Designing a nanobody against an aryl-sulfate sulfotransferase

How do you cover an oily patch that has charges all around it? That is the problem posed by this site on an aryl-sulfate sulfotransferase from an Acetobacteraceae bacterium, where leucine and phenylalanine side chains lie among arginines and glutamates. Burying the oily groups is favorable, but burying a charge without a partner is costly. Every structure and binding effect described here comes from computation, and none was measured in a laboratory.

The target, possibly one domain of the enzyme: MPFSKKKGGNASHLQKRSLSISGHATSIALEKEFWDILESAAQRKKIALSKFISNIDSHQREGRPLTSTLRLKALEEAFLSANKHTSLGKYES

The starting nanobody: QVKLEESGGGLVQAGGSLRLSCAASGRTFSDYIMGWFRQTPGKERELVAAISWDGSRTHYADSVKGRFTISRDNAKSTVYLQMNSLKPEDTAVYYCAAFSDGDDDDYWGPGTQVTVSS

Modelled complex:
Amino acid sequence: MPFSKKKGGNASHLQKRSLSISGHATSIALEKEFWDILESAAQRKKIALSKFISNIDSHQREGRPLTSTLRLKALEEAFLSANKHTSLGKYES
Amino acid sequence: QVKLEESGGGLVQAGGSLRLSCAASGRTFSDYIMGWFRQTPGKERELVAAISWDGSRTHYADSVKGRFTISRDNAKSTVYLQMNSLKPEDTAVYYCAAFSDGDDDDYWGPGTQVTVSS
Repeated sequence: MPFSKKKGGNASHLQKRSLSISGHATSIALEKEFWDILESAAQRKKIALSKFISNIDSHQREGRPLTSTLRLKALEEAFLSANKHTSLGKYES
Repeated sequence: QVKLEESGGGLVQAGGSLRLSCAASGRTFSDYIMGWFRQTPGKERELVAAISWDGSRTHYADSVKGRFTISRDNAKSTVYLQMNSLKPEDTAVYYCAAFSDGDDDDYWGPGTQVTVSS
């Protein structure tokens, strides 16, 4: 019953998905909210989630875990999405 | 690298308030997006709130919108989570995390327990 694993160590139940990334099936584990944010971002860009992640993967810095890059990207997208909602509701005039 | 340490957790009655703090030491704090996460035993860790490096943008989980407020003080290298109208389902260990494009991985604090009694 091992509880020490990939760190954040105390995140024992990440959501795992298998996605086709640049033609290869890749298994990625992230918190649910990050999956939700990435899906919403891909929808706004009108591309499939796997293509969105492939684009991120192809531009990420070598030596950095894909999961870390995806969390950072998701947070950046969440900040942009919140602004767009505010802009649509508040800045139209 | 960055070291994070949360404080301010404790036991509080439903409807009450707590303010969590996360002190950062090490690299320049203003390079980081900061986040609060929480986890209950047997469940996955969830994002609660996040704030951009300059504090100009925030994000909240739907379950906490209107009740929790994230803020940061870059001069003190500290991020805060003001938690109001607490509910028993907010009971969890709360973790501070830091994210930057310039680092090889994310940084996480050891966590602070928040317990909300009904």

Residues are numbered sequentially along each chain, not by an antibody scheme. Each step makes replacements in the incumbent, the best binder so far, and is judged against it.

1. Ala50 to Leu, Gly102 to Gln and Asp104 to Tyr: keep or toss? Toss; predicted binding is far worse. In the incumbent, Ala50 of CDR2 rests against target Phe79, while the two CDR3 residues graze target Arg61 and Arg64. The variant cannot be placed reliably on the target. All three replacements add bulk, so crowding is plausible, but none can be singled out.

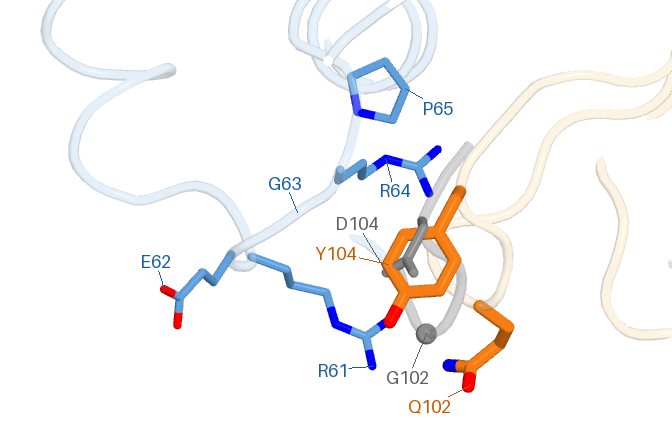
Asp104 to Tyr and Gly102 to Gln near target Arg61, Arg64 and Pro65, with old side chains gray, new ones orange and target residues blue. Throughout, dashed lines are the polar contacts of just the one model drawn; the text counts only contacts that most of the models share.

2. What happens to binding when the binder carries Ile51 to Phe and Asp104 to Glu? It probably deteriorates sharply. Phe51 only skims target Phe79, as isoleucine did, and Glu104 loses aspartate's faint touch on target Arg64. New contacts appear elsewhere, including binder Trp53 against target Leu72, so the contacts do not explain the drop.

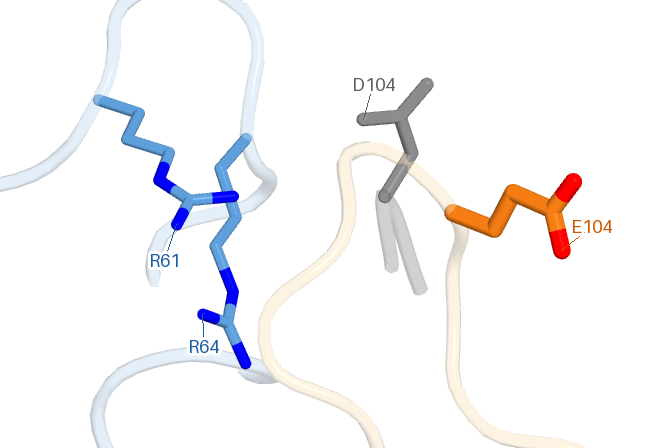
Asp104 to Glu, with target Arg61 and Arg64.

3. What consequence does Arg57 to Leu have? Predicted binding becomes weaker. This CDR2 position lies against target Phe79 and Asn83 with either side chain. Farther away, binder Glu44 leaves target His13, and the hydrogen bond to target Ser68 passes from binder Asp106 to Asp105. Leucine may cover the local surface less well than the longer arginine.

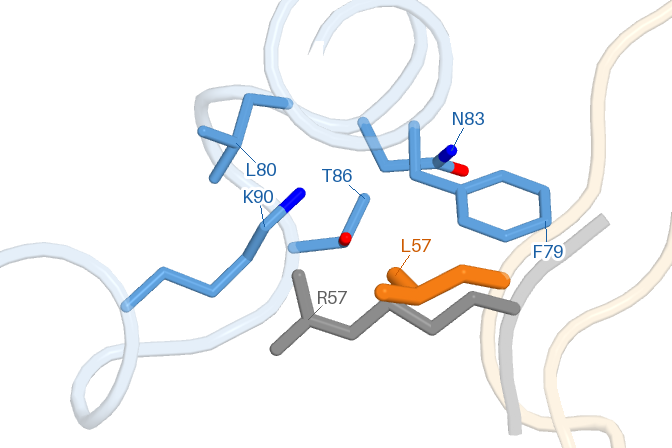
Arg57 to Leu, with target Phe79, Leu80 and Asn83.

4. Were the binder to carry Ser100 to Val, Asp104 to Gly and Asp106 to Ser, how would it fare? Likely far worse than the incumbent. The binder shifts, and the backbone hydrogen bond at position 100 moves from target Arg64 to Ser68. Gly104's backbone bonds to target Arg71 and Ser106 bonds to target Glu31. Two salt bridges disappear, binder Asp106 with target Arg71 and binder Arg45 with target Glu31, and the new bonds apparently cannot compensate.

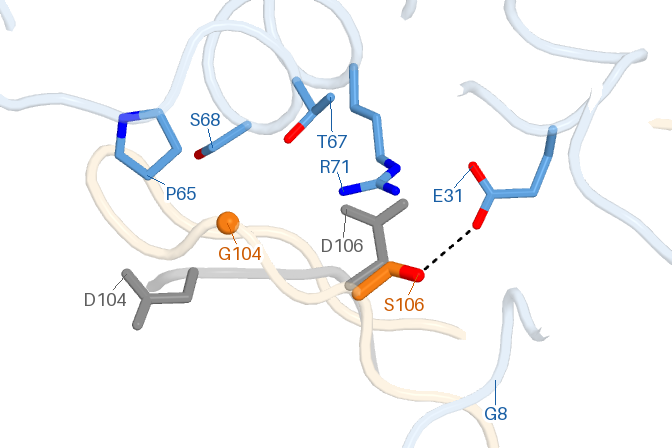
Asp106 to Ser and Asp104 to Gly near target Glu31, Ser68 and Arg71, with the old binder laid onto the new pose.

5. Up, down or flat: where do Arg57 to Tyr and Phe99 to Gln take binding? Far down, by prediction, with no dependable bound arrangement. Arg57 lay against target Phe79 and Asn83, and Phe99 of CDR3 against target Arg71 and Leu75. Polar glutamine seems a poor cover for a leucine, though the tyrosine may share the blame.

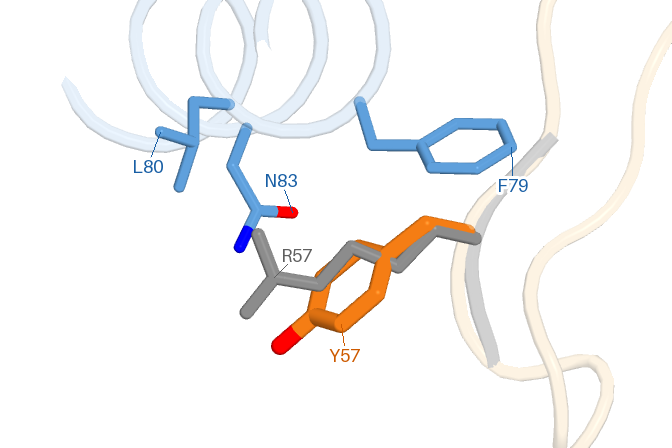
Arg57 to Tyr, overlaid on the incumbent's pose, with target Phe79, Leu80 and Asn83.

6. What change is expected from Asp104 to Thr? None. Aspartate brushes target Arg64, and threonine brushes Gly63, Arg64 and Pro65. The negative charge seems to contribute little at this stage, and the incumbent stays.

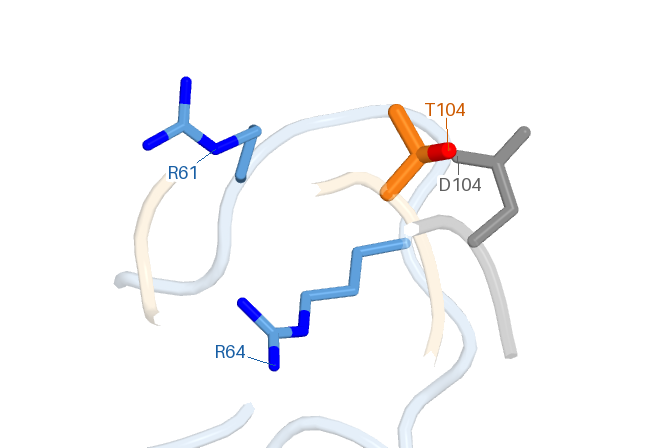
Asp104 to Thr, with target Arg61 and Arg64.

7. Ala50 to Arg with Thr58 to Phe: keep or toss? Toss; modelled binding worsens greatly, and no credible complex emerges. Ala50 sat against target Phe79, while its CDR2 neighbor Thr58 only grazed Phe79 and Ala82. As in step 1, a larger residue at position 50 may not fit, but again it is not tested alone.

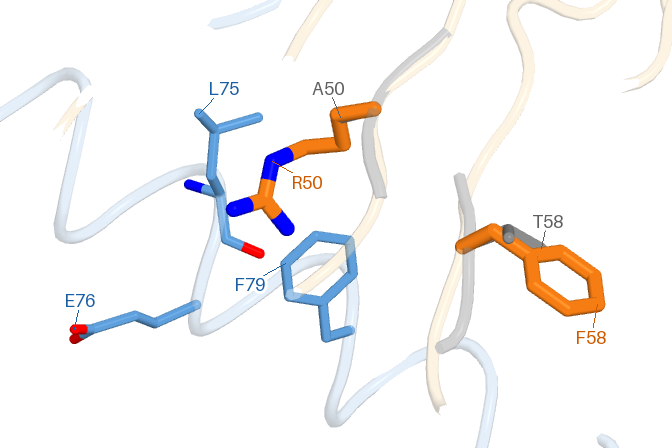
Ala50 to Arg and Thr58 to Phe, overlaid on the incumbent's pose, with target Leu75, Glu76 and Phe79.

8. What happens to binding with Ile33 to Arg and Asp54 to Ser? It probably improves. In CDR1, Ile33 touched target Leu75 and Phe79. Arg33 lies along target Leu72, Phe79 and Ser93, hydrogen-bonds to Ser93 and forms a salt bridge with Glu76. Arginine suits such a boundary, with a hydrocarbon stem for the oily part and a charged tip for the acid. In CDR2, Asp54 had no lasting partner, whereas Ser54 hydrogen-bonds to target Glu92, which aspartate would tend to repel. Either replacement could be responsible, and both enter the incumbent.

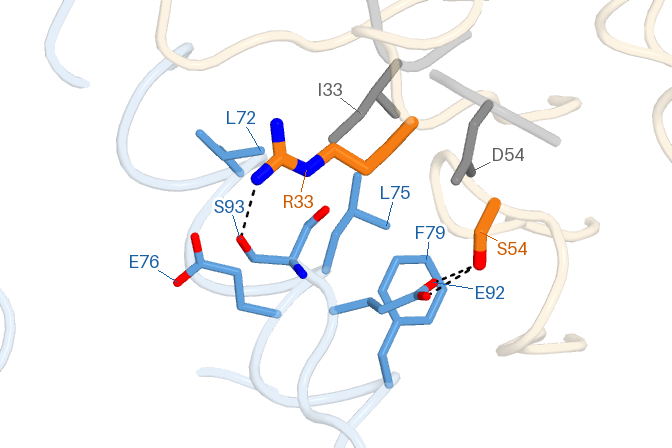
Ile33 to Arg and Asp54 to Ser, with target Leu72, Glu76, Phe79, Glu92 and Ser93.

9. What consequence do Ser52 to Tyr and Arg57 to Leu have? Computed binding becomes much weaker, and the binder's position is left uncertain. Ser52 of CDR2 fitted against target Phe79 and hydrogen-bonded to Glu92, while Arg57 bonded to the Phe79 backbone. Leucine cannot make that side-chain bond and was already unfavorable in step 3; tyrosine may add crowding.

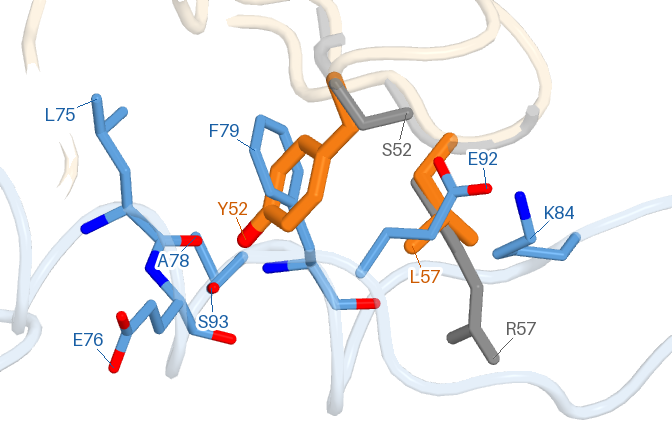
Arg57 to Leu and Ser52 to Tyr, overlaid on the incumbent's pose, with target Phe79, Lys84 and Glu92.

10. How would a binder carrying Arg33 to Lys, Ser100 to Asp and Asp106 to Asn fare? Likely far worse, with no trustworthy placement. The replacements disturb Arg33's salt bridge to target Glu76, the residue whose backbone holds target Arg64, and Asp106's salt bridge to target Arg71. Lysine keeps its charge while asparagine has none, but their effects cannot be separated from that of Asp100.

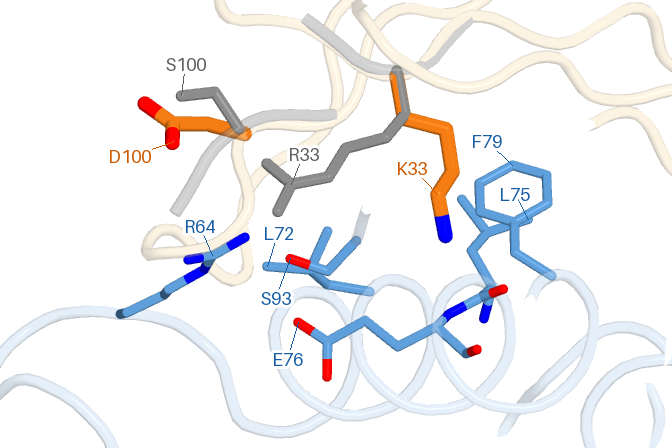
Arg33 to Lys and Ser100 to Asp, overlaid on the incumbent's pose, with target Arg64, Leu72, Glu76 and Phe79.

11. Up, down or flat for Asp103 to Ala? Up, in the prediction, and alanine is carried forward. This CDR3 residue hydrogen-bonds to target Arg61 through its backbone, which alanine does equally well, and binder Arg45 gains a contact with target Leu14. Shedding an unpaired charge from a very acidic loop may be what helps.

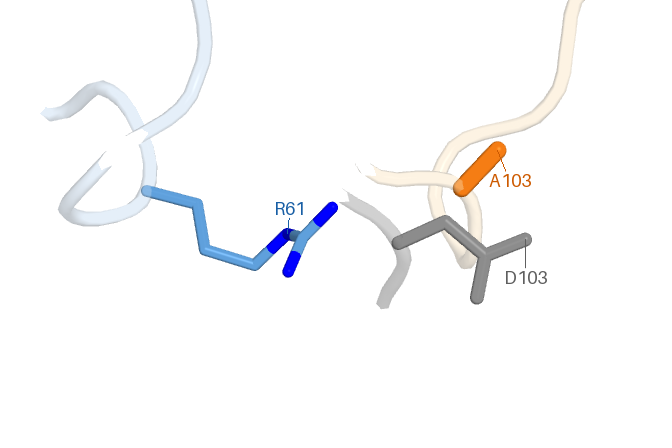
Asp103 to Ala, with target Arg61.

12. What is the predicted effect of Asp101 to His? None. The backbone bond from this CDR3 position to target Arg64 survives. Histidine gives up the salt bridge with Arg64 but touches target Leu72 and hydrogen-bonds to Glu76, apparently an even trade. Asp101 stays.

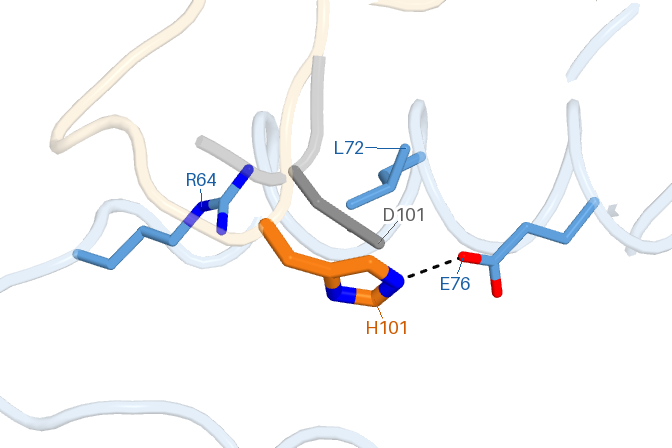
Asp101 to His, with target Arg64, Leu72 and Glu76.

13. His59 to Tyr, Gly102 to Lys and Asp105 to Asn: keep or toss? Keep all three; predicted binding improves. In CDR2, Tyr59 gives up histidine's hydrogen bond to target Glu33, retains the contact with Ala78 and reaches Ile37. The backbone of binder Leu47 now bonds to Glu33. Lys102 still only grazes target Arg61, and Asn105 still rests on Pro65. The gain could come from tyrosine's wider nonpolar contact, a less acidic CDR3, or both.

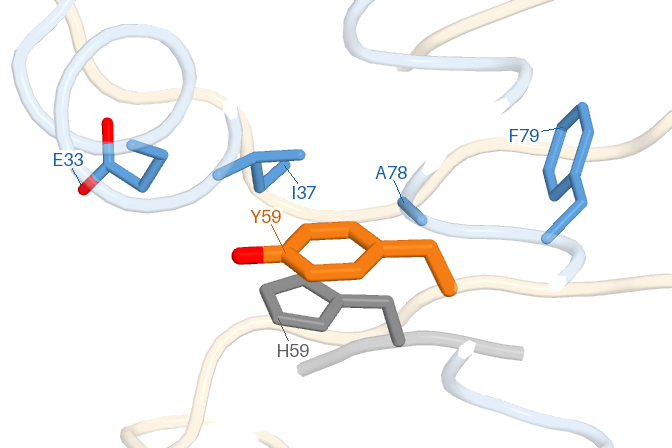
His59 to Tyr, with target Glu33, Ile37, Ala78 and Phe79.

14. What happens to binding with Arg57 to Phe? It probably stays level. Phenylalanine loses arginine's hydrogen bond to target Asn83, but keeps touching Phe79 and Asn83 and extends to Leu88, Gly89 and Glu92. The broad ring may repay the lost bond, where leucine's smaller surface fell short. Arg57 remains.

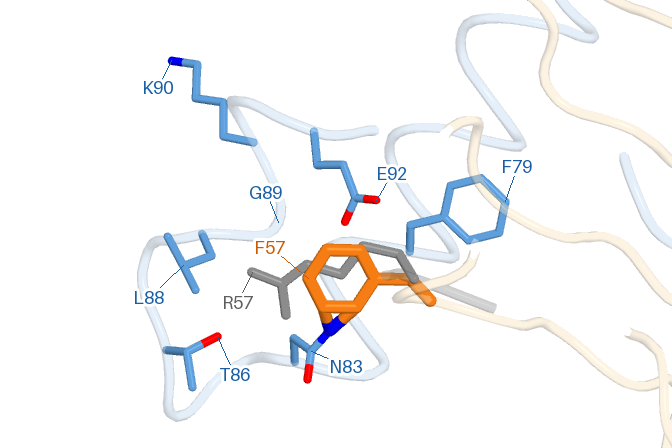
Arg57 to Phe, with target Phe79, Asn83, Leu88, Gly89 and Glu92.

15. What consequence do Arg33 to Pro, Ile51 to Leu and Asp101 to Glu have? Modelled binding becomes far weaker. Pro33 retains target Leu72 but loses Phe79 and the Glu76 salt bridge. Leu51 still skims target Phe79, and Glu101 keeps the backbone bond, now to target Arg61, while adding contact with Leu72. Binder Asp106 also loses its hydrogen bond to target Ser68. Proline is the likeliest cause, though it is not isolated.

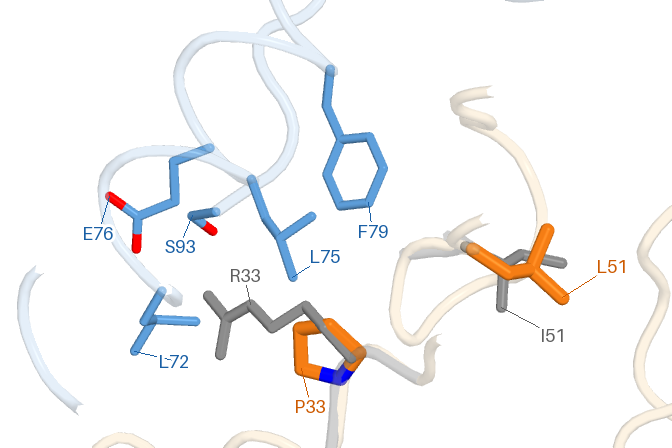
Arg33 to Pro and Ile51 to Leu, with target Leu72, Glu76 and Phe79.

16. Were the binder to carry Asp101 to Asn, how would it fare? Likely on par with the incumbent, which stays. Both residues hydrogen-bond to target Arg61 through the backbone. Together with step 12, this suggests that the position does not need a charge.

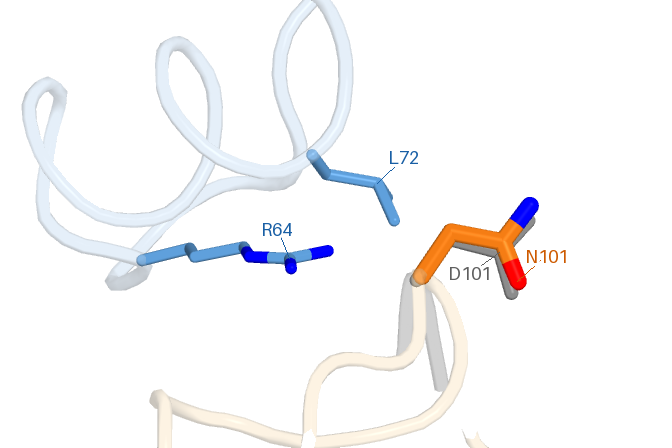
Asp101 to Asn, with target Arg64 and Leu72.

17. Up, down or flat for Arg33 to Leu with Phe99 to Tyr? Steeply down, as computed. Leu33 preserves the contacts with target Leu72 and Phe79 but cannot pair with Glu76. Tyr99 meets target Arg71 and Leu75 as phenylalanine did, and binder Arg45 loses a backbone bond to target His13. The missing salt bridge is a natural suspect, although tyrosine's hydroxyl may also be unwelcome.

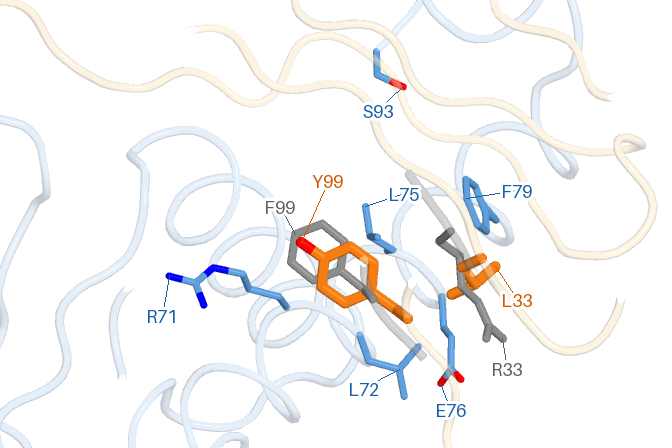
Arg33 to Leu and Phe99 to Tyr, with target Arg71, Leu72, Leu75, Glu76 and Phe79.

18. What is expected from Asp106 to Gly? Decline, and a large one, with no convincing fit to the target. Glycine removes the side chain that hydrogen-bonded to target Ser68 and formed a salt bridge with Arg71, and it may also loosen CDR3. Because this replacement comes alone, it marks Asp106 as a probable anchor, consistent with steps 4 and 10.

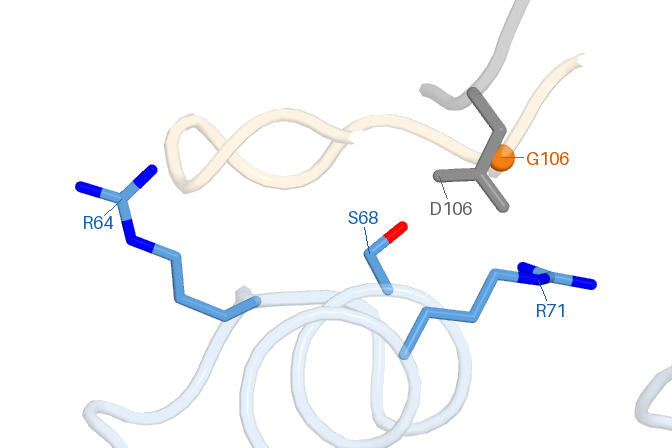
Asp106 to Gly, with target Arg64, Ser68 and Arg71.

The best design overall is the incumbent from step 13, predicted to bind far better than the start and with a confidently modelled interface. It carries Ile33 to Arg, Asp54 to Ser, His59 to Tyr, Gly102 to Lys, Asp103 to Ala and Asp105 to Asn.

Its sequence: QVKLEESGGGLVQAGGSLRLSCAASGRTFSDYRMGWFRQTPGKERELVAAISWSGSRTYYADSVKGRFTISRDNAKSTVYLQMNSLKPEDTAVYYCAAFSDKADNDYWGPGTQVTVSS

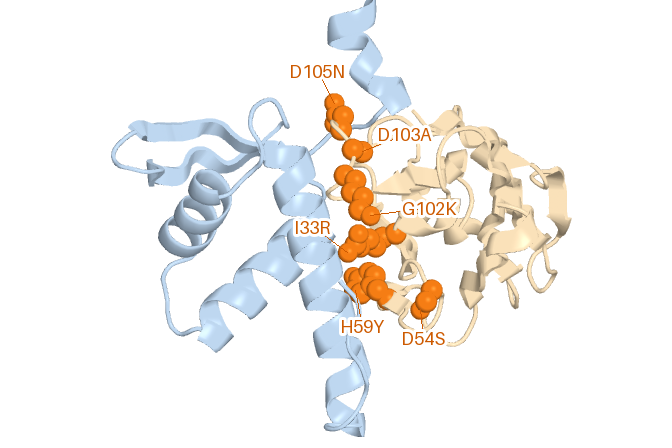
The final complex, with the target pale blue, the binder pale orange and side chains that differ from the start as orange spheres.

So what does this target want? The predictions favor nonpolar cover for its helical patch, with charged partners at the rim. Binder Phe99 covers target Leu75, Tyr59 meets Ile37 and Ala78, and small Ala50 and Ser52 sit against Phe79. Position 57 does better with arginine or phenylalanine than with leucine. At the rim, the firmest evidence is for an acid at binder position 106, facing target Ser68 and Arg71, followed by arginine at position 33, reaching target Glu76. Binder serines 52, 54 and 56 offer hydroxyls to target Glu92. The framework contributes too, with Arg45 pairing with target Glu31 and Phe37 and Leu47 lying against target Phe34.

Binder positions 100, 101 and 103 hold the target's Arg61 to Arg64 loop through their backbones. Position 103 favors alanine over aspartate, and 101 tolerates histidine or asparagine. The predictions argue against stripping the side chain from Asp106 or putting leucine at 57. They also discourage adding bulk at 50 or 52 and replacing Arg33 or Phe99, though those changes were only tried in combination with others.